# Mutating a nanobody against a polysaccharide export outer membrane protein

An aspartate set among helical leucines marked the site, a negative charge on an otherwise greasy patch, with arginines and a lysine nearby. The target was a polysaccharide export outer membrane protein from Gammaproteobacteria incertae sedis, and the sequence used may represent only one domain. The binder was a 118-residue nanobody (VHH).

Target sequence: MHYLKLTILFAATLILTACSPGMKMDKNIYDGDMSDTILITPDLVKKLNVNHKNNPIYKVGRQDVLSVKVWGDEGLSAVNDNKNANQKVDDLIVQNSGEIFYPYIGNIKVIGKSIEQIRILLTQKLSKYITNPQISVSVSQYHSKRVHIMGEVRRPKTYVITNVPMSLLDATLLGGIDNATADTQQIYVIRRFKKDKPKIYQFNGEFADTMLLAGQFYLKPNDVVFIAPAGVASWNRVISNILPSANLKAATN

Starting nanobody: ELQLVESGGGLVQAGGSLTVSCAASGRTSSIVAMGWSRQAPGKERELVAVITDGGRTYYADTVKGRFTISRDNAKNTLYLQMNSLKPEDTAMYYCAAYVDGPVGSIYWGQGTQVTVSG

Co-folded model of the target and the binder:
């Protein structure tokens, strides 16, 4: 009985994964044993937060859209089709190269930089054309930082991270845990660092104090939040055996 | 645009009770959860209580058994009933709303002061 139910559930999970478009199996994970699962505890959260960072600085990524406003003397207006130096340049898309195109300056590498670093860089480059340029940079559209919520949730989908950090609790509230079908003791965050073996964090959300601890565990770009269905004793082993190396976007994918 | 306005804060003696409320207006149909956080002077903001659109509630250990979160969906109003108040409950209390949309968002109110004397 026990092995048959586990076998059927594993086969159903595999079939759903195989039938779902858009998710890739990544074989950079060679061994998905229980020793690779990290419990989210107060001590872990304290350790992860020691370098920061209730307010991490946003770093611009591919497909983000920037807006630049420049104030200064008449230099740029003479170069930029005789318009006034007080210009707003909208819809500066961060290209796949990591660059934006800024008129008269050309391509500027902005990927991985903060808004302040980009402002400084543009000030430096625009000083050739404008006396004492005053520059404001903002992100008008956020696209580059995404997290994925899947499993036993009412609203499975991809969420965009902005300059406001997103915690695991925030993700579970946005996704809406399906309490009738979910095993709240098995909430997983699957995190990949480049080509390295993914880390699988496990969170036990059964009790109120542990659920609020999830409010101190911050998500990173490309994290997958998986809320396991009830009836499987340990999903971390199943997840590890079927995970692609970097691209688990949905359990059904 | 979603707006959150807290009210009901004030001065109360230790051991007393107080109810704070948060009225949501604007685009309220996409709210999937609401909660209360608090910030005492010189301390970081801490989560106090959360209620989901399914009615499930979560409480910080420091308030469990003393505080009750509830929501009136017809009035789009969030409540926090605070009983057996202690001086350490003194803080600015903030309402939060979790909004589902193309970009998941968390909205905050401006806060209401709760002061517990004694």
């Amino acid at each position: 009985m026990h092995y048959l139910k586990l076998t059927i559930l594993f086969a159903a999970t595999l079939i759903l994964t195989a039938c779902s478009p858009g998710m890739k199996m990544d074989k950079n994970i060679y061994d998905g044993d229980m020793s690779d699962t990290i419990l989210i505890t107060p001590d872990l959260v304290k350790k992860l937060n020691v370098n920061h960072k209730n307010n991490p600085i946003y770093k611009v990524g591919r497909q983000d859209v920037l807006s630049v406003k420049v104030w200064g003397d008449e230099g740029l207006s003479a170069v930029n089709d005789n318009k006034n130096a007080n210009q707003k340049v909208d819809d500066l898309i961060v290209q796949n190269s990591g660059e934006i195109f800024y008129p008269y300056i050309g391509n500027i590498k902005v990927i991985g930089k903060s808004i302040e670093q980009i402002r400084i860089l543009l000030t430096q480059k625009l000083s050739k054309y404008i006396t004492n340029p005053q520059i404001s940079v903002s992100v008008s559209q956020y696209h580059s930082k995404r997290v994925h919520i899947m499993g036993e949730v009412r609203r499975p989908k991809t969420y965009v991270i902005t300059n406001v950090p997103m915690s695991l609790l925030d993700a579970t509230l946005l996704g809406g845990i399906d309490n009738a079908t979910a095993d709240t003791q098995q909430i997983y965050v699957i995190r990949r660092f480049k080509k390295d073996k993914p880390k699988i964090y496990q969170f036990n959300g059964e009790f109120a104090d542990t659920m609020l601890l999830a409010g101190q565990f911050y998500l990173k770009p490309n994290d997958v939040v998986f809320i396991a269905p009830a009836g499987v004793a340990s999903w971390n082993r199943v997840i590890s055996n079927i995970l692609p190396s970097a691209n688990l976007k949905a359990a059904t994918n | 645009e979603l707006q959150l306005v807290e009210s009901g804060g004030g001065l109360v003696q230790a051991g007393g009770s107080l109810t704070v409320s948060c009225a949501a207006s604007g685009r309220t149909s996409s709210i999937v959860a609401m909660g209360w956080s608090r910030q005492a002077p010189g301390k970081e903001r801490e989560l106090v209580a959360v209620i989901t659109d399914g009615g499930r509630t979560y409480y910080a250990d420091t308030v469990k058994g003393r505080f009750t979160i509830s929501r009136d969906n017809a009035k789009n109003t969030l409540y926090l009933q605070m009983n057996s108040l202690k001086p350490e409950d003194t803080a600015m209390y903030y309402c939060a709303a979790y909004v589902d949309g193309p970009v998941g968002s968390i909205y905050w109110g401006q806060g209401t002061q709760v002061t517990v004397s004694g």

Residues were numbered sequentially along each chain, without an antibody numbering scheme. Every structure and outcome here was a prediction drawn from a modelled interface, and nothing was measured. Each step mutated the template, meaning the best design up to that point.

In the starting model, the binder's CDR3 placed Y98 on the target's D170, L173 and L174, while binder A33 and V50 also leaned on L173. Binder D53 paired with target R154 and R155, and binder D100 with target K157.

Step 1. The mutation was R to L at position 56 in CDR2, where the arginine lay against the target's loop residue N179 and hydrogen-bonded to it. The variant ranked about level with the template, which was kept. L56 only grazed N179 and had no polar group to offer it, so that hydrogen bond probably contributed little in this design.

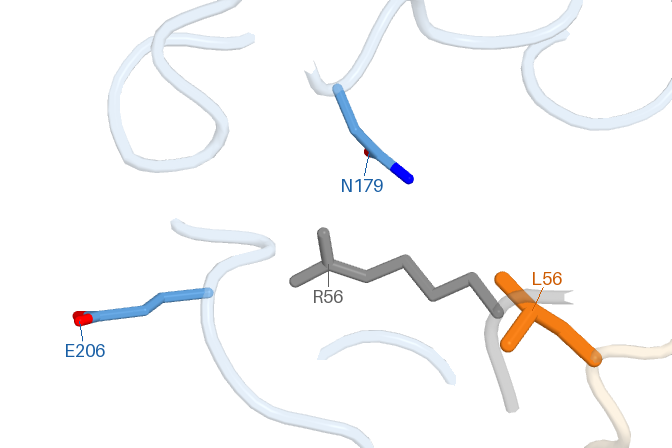
R to L at position 56 beside target N179 and E206, with the old side chain in gray, the new one in orange and target residues in blue. Each close-up shows one of several predicted models, with close polar atoms joined by dashes; the discussion ignores those that don't recur across predictions.

Step 2. CDR2 was changed from D to Y at position 53, whose aspartate formed salt bridges with target R154 and R155. The modelled interface held steady, and the mutation was not retained. Y53 found no lasting partner. Elsewhere, binder K64 gained a salt bridge with target D209, and binder D61 stopped pressing on that like-charged residue. These shifts may have offset the lost arginine pairing.

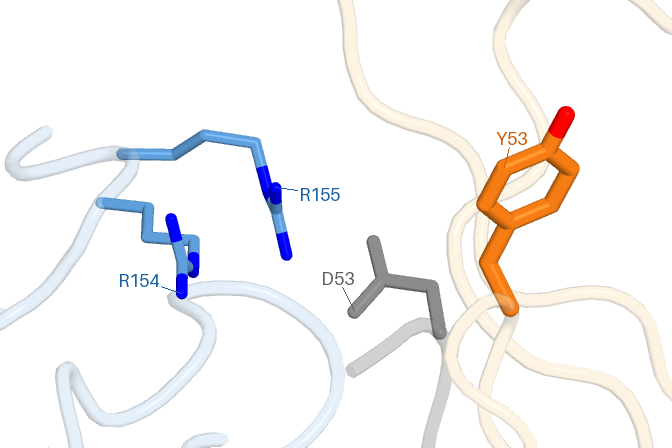
D to Y at position 53, with target R154 and R155.

Step 3. In CDR3, Y to L at position 98 replaced a tyrosine that hydrogen-bonded to target D170 and rested on D170, L173 and L174. The modelled interface deteriorated sharply, so the template kept Y98. The variant could not be placed on the target with confidence. Tyrosine probably suited this mixed patch by offering a broad ring to the leucines and a hydroxyl to the aspartate, neither of which leucine could supply.

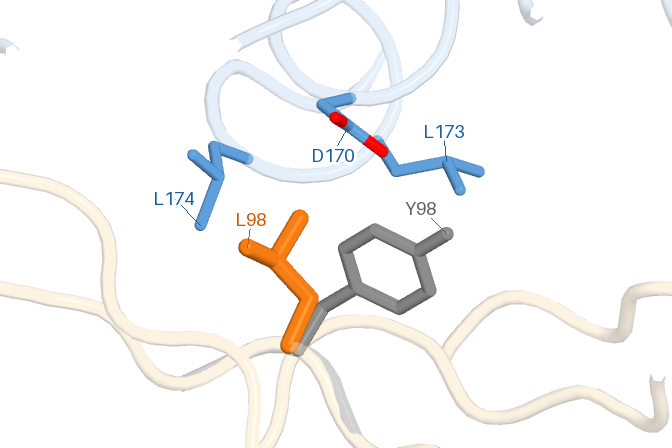
Y to L at position 98, laid onto the template's pose, with target D170, L173 and L174.

Step 4. The mutation D to S at position 53 put a small polar residue in place of the aspartate paired with target R154 and R155. The ranking hardly moved, and the template stood. S53 made no consistent contact, and binder R56 lost its hydrogen bond to target N179. As in step 2, binder K64 engaged target D209 while binder D61 eased away. Since both a large and a small replacement were tolerated, the D53 salt bridges appeared dispensable.

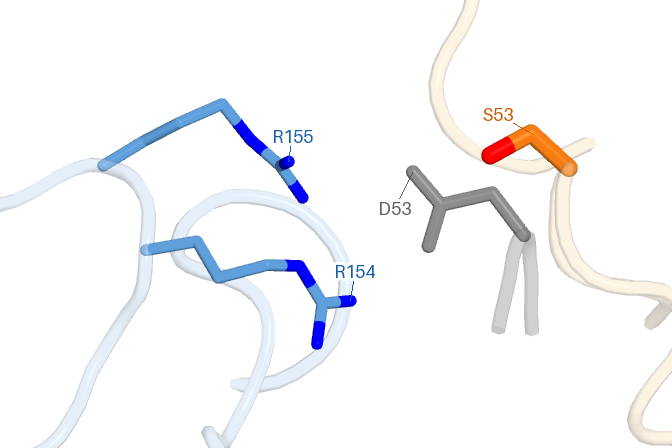
D to S at position 53, with target R154 and R155.

Step 5. CDR1 received V to N at position 32, where the valine sat against target R155. This design ranked lower and was set aside. N32 hydrogen-bonded to the backbone of target L174, but binder R56 lost its bond to target N179, and binder D61 its contact with target D209. The new hydrogen bond apparently did not repay the loss of valine's compact nonpolar fit.

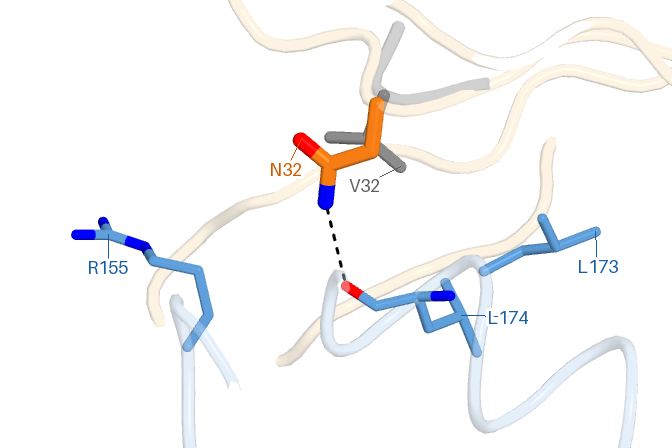
V to N at position 32, with target R155, L173 and L174.

Step 6. The same valine, in contact with target R155, was lengthened by V to L at position 32. The variant fell far below the template and was dropped. No reliable binding arrangement emerged. Together with step 5, this suggested that hydrophobicity alone was not enough, and that the space favored a short side chain branched at its beta carbon.

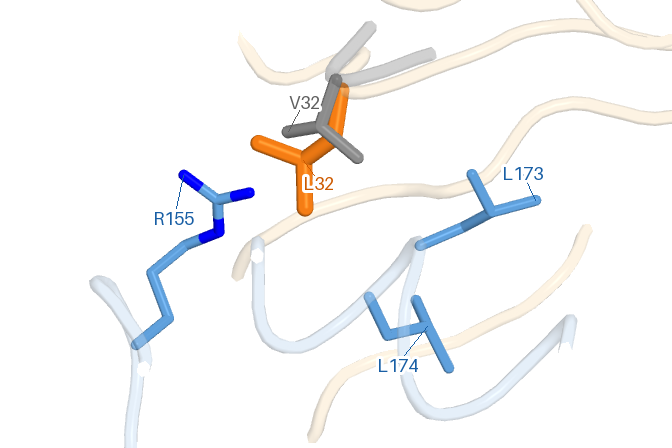
V to L at position 32, with target R155, L173 and L174.

Step 7. The mutation was D to Q at position 100 in CDR3, where the aspartate touched target R155 and formed a salt bridge with the strand residue K157. A large deterioration of the modelled interface followed, and D100 stayed. The model gave no trustworthy placement for the variant. Glutamine remained polar but was longer and neutral, pointing to a need for the charge, the short reach or both.

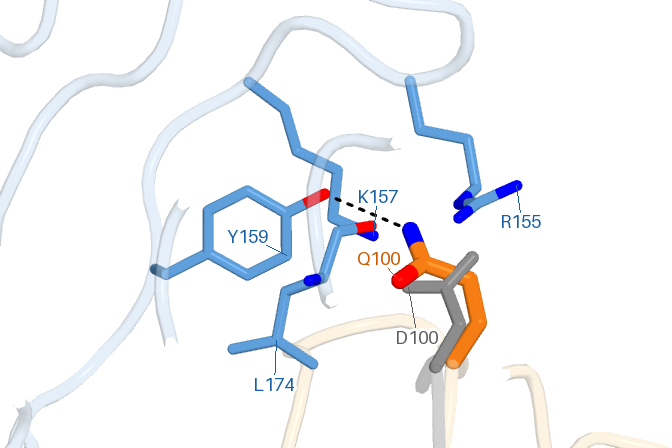
D to Q at position 100, with target R155, K157, Y159 and L174.

Step 8. With D to W at position 100, a large aromatic replaced the aspartate that met target R155 and K157. The design ranked far lower, leaving the template unchanged. Its position on the target was too uncertain for contacts to be read. Extra nonpolar surface seemed no substitute for the salt bridge, and the indole may also have been too bulky.

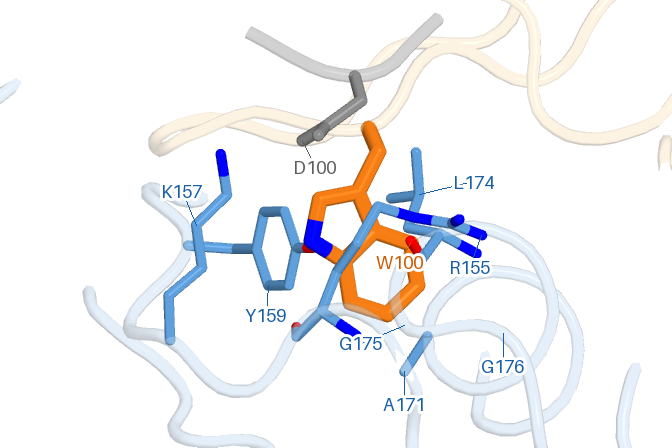
D to W at position 100, laid onto the template's pose, with target residues including R155, K157, Y159 and L174.

Step 9. This step combined Y to S at position 59 in CDR2 with D to Y at position 100. Y59 had only brushed target A208, whereas D100 paired with target K157 and touched R155. The modelled interface deteriorated severely, and neither mutation was carried forward. The variant had no dependable pose. Losing D100 was the likelier cause, given steps 7 and 8, though the effect of S59 was not isolated.

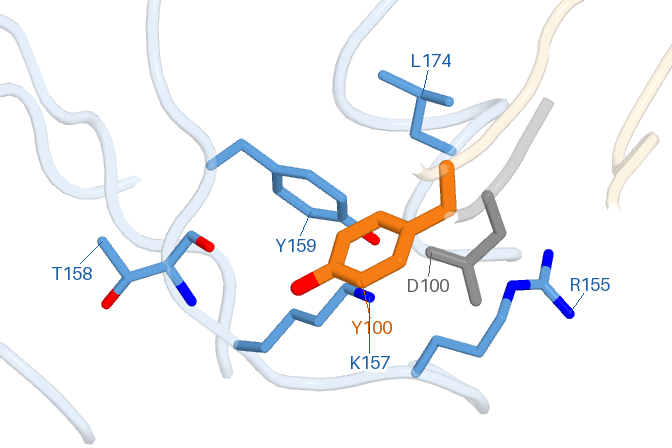
D to Y at position 100, laid onto the template's pose, with target R155, K157, T158, Y159 and L174.

Step 10. In CDR2, Y to I at position 58 replaced a ring that rested on the target's helical M211. The variant ranked higher and became the template. I58 made only glancing contact with target L169 and L212, so the contacts did not explain the gain. A smaller aliphatic side chain may have let the binder settle more easily against this hydrophobic surface.

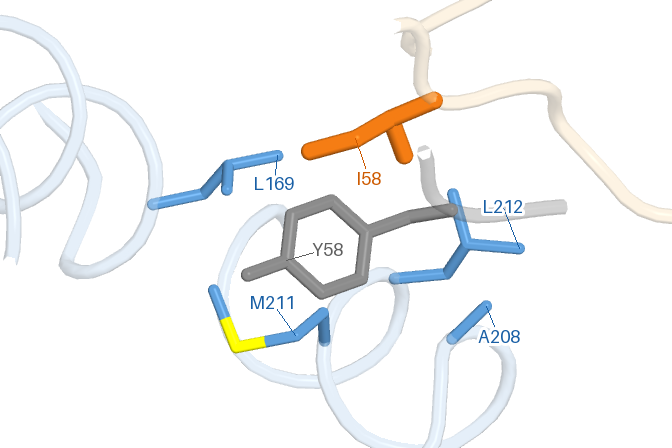
Y to I at position 58, with target L169, A208, M211 and L212.

Step 11. The mutations V to T at position 32 and T to D at position 52 came together. V32 had leaned on target R155, and T52 in CDR2 had just reached target L173. The modelled interface improved, and both joined I58 in the template. T32 kept the R155 contact, added target L174 and hydrogen-bonded to the backbone of L173, while D52 formed a salt bridge with target R154. Binder R56 also gained a hydrogen bond to the backbone of target G205, as did binder D100 to target Y159. Threonine plausibly preserved valine's branched shape while adding a hydroxyl, and the new acid suited the basic loop, but neither could be credited alone.

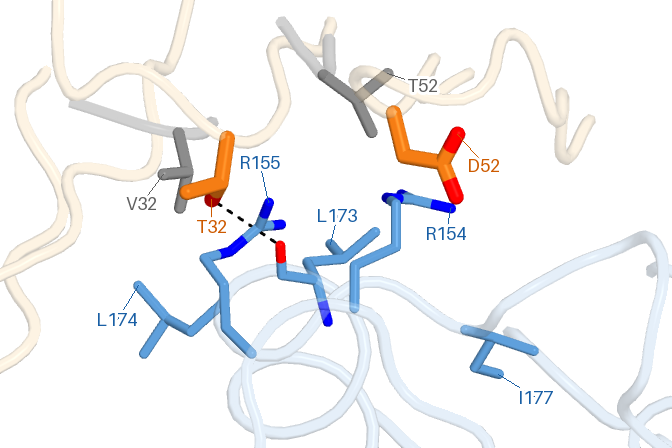
V to T at position 32 and T to D at position 52, with target R154, R155, L173, L174 and I177.

Step 12. CDR3 was changed from P to I at position 102, where the proline skimmed the target strand at T158, Y159 and V160. The ranking was essentially unchanged, and the template retained proline. I102 touched the same residues just as lightly, suggesting that the side chain here mattered little.

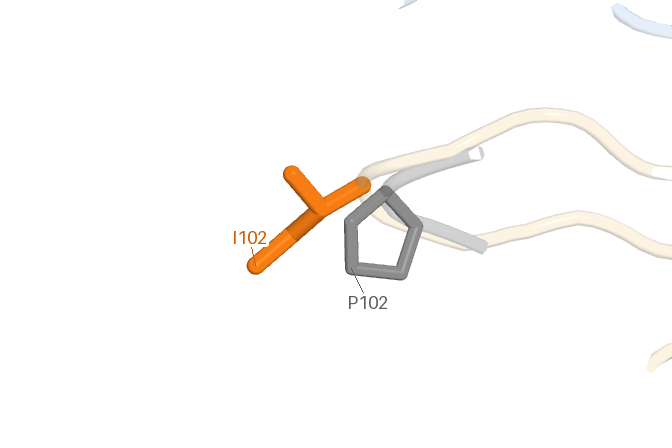
P to I at position 102, with no target residue close enough to be drawn.

Step 13. The mutation I to K at position 106 put a positive charge in CDR3 where isoleucine had lain against target D170. The variant ranked far below the template and was discarded. It could not be docked convincingly, so there was no evidence of a salt bridge to D170. Lysine may have been costly to bury near the leucine patch, or may have disturbed the fold of CDR3.

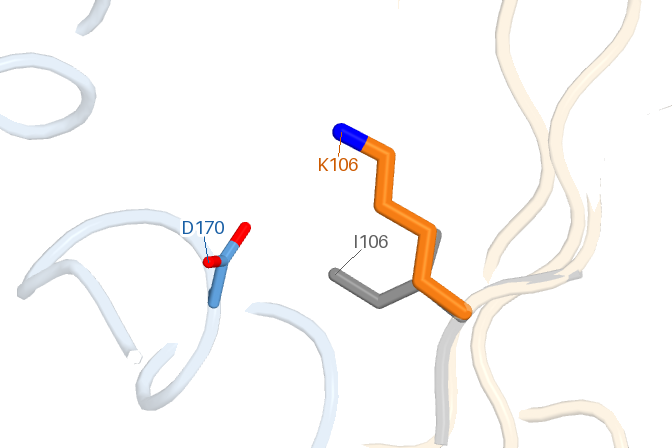
I to K at position 106, laid onto the template's pose, with target D170.

Step 14. In CDR3, G to L at position 104 added a side chain where glycine had scarcely met target Y159 and L174. The modelled interface improved, and the mutation was kept. L104 nestled against target M166, D170 and L174. Target N179 gained hydrogen bonds from binder R56 and the backbone of binder G54, while binder D100 lost its bond to target Y159 and binder I106 came away from D170. Leucine probably filled a largely nonpolar space that glycine had left open.

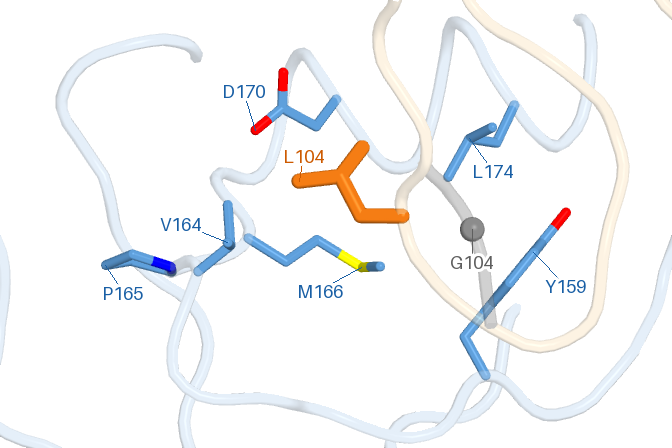
G to L at position 104, with target Y159, V164, P165, M166, D170 and L174.

The design from step 14 was the best overall, carrying T32, D52, I58 and L104. It ranked far higher than the starting nanobody, and its interface was predicted with confidence.

Final nanobody: ELQLVESGGGLVQAGGSLTVSCAASGRTSSITAMGWSRQAPGKERELVAVIDDGGRTIYADTVKGRFTISRDNAKNTLYLQMNSLKPEDTAMYYCAAYVDGPVLSIYWGQGTQVTVSG

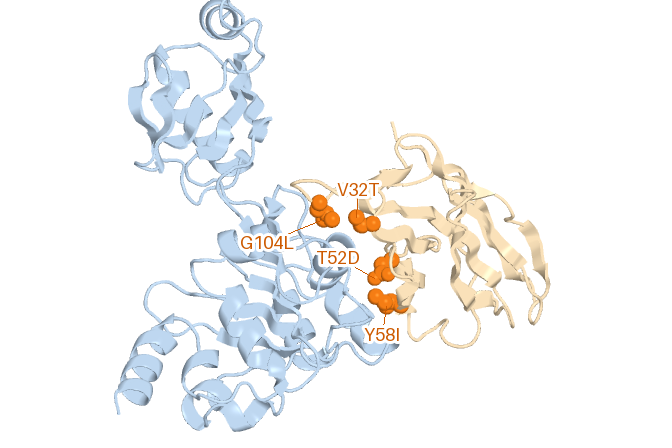
The whole final complex, with the target in pale blue, the binder in pale orange and the side chains that differ from the start as orange spheres.

The predictions favored a binder that covered the target's helical patch and met its basic residues with acids. Binder Y98 and D100 appeared to carry the interface, the former as a hydrogen-bonding aromatic on target D170, L173 and L174, the latter as a short acid facing target K157. Position 32 did best with a small beta-branched residue, and position 104 with leucine reaching toward target M166. At position 58, isoleucine was preferred to tyrosine and rested on target M211 in the final model. An acid at position 52, facing target R154, was favored in combination with T32.

Binder positions 53, 56 and 102 tolerated the replacements tried, without gain. The predictions argued against asparagine or leucine at 32, leucine at 98, larger neutral residues at 100, and lysine at 106, despite the target aspartate beside it.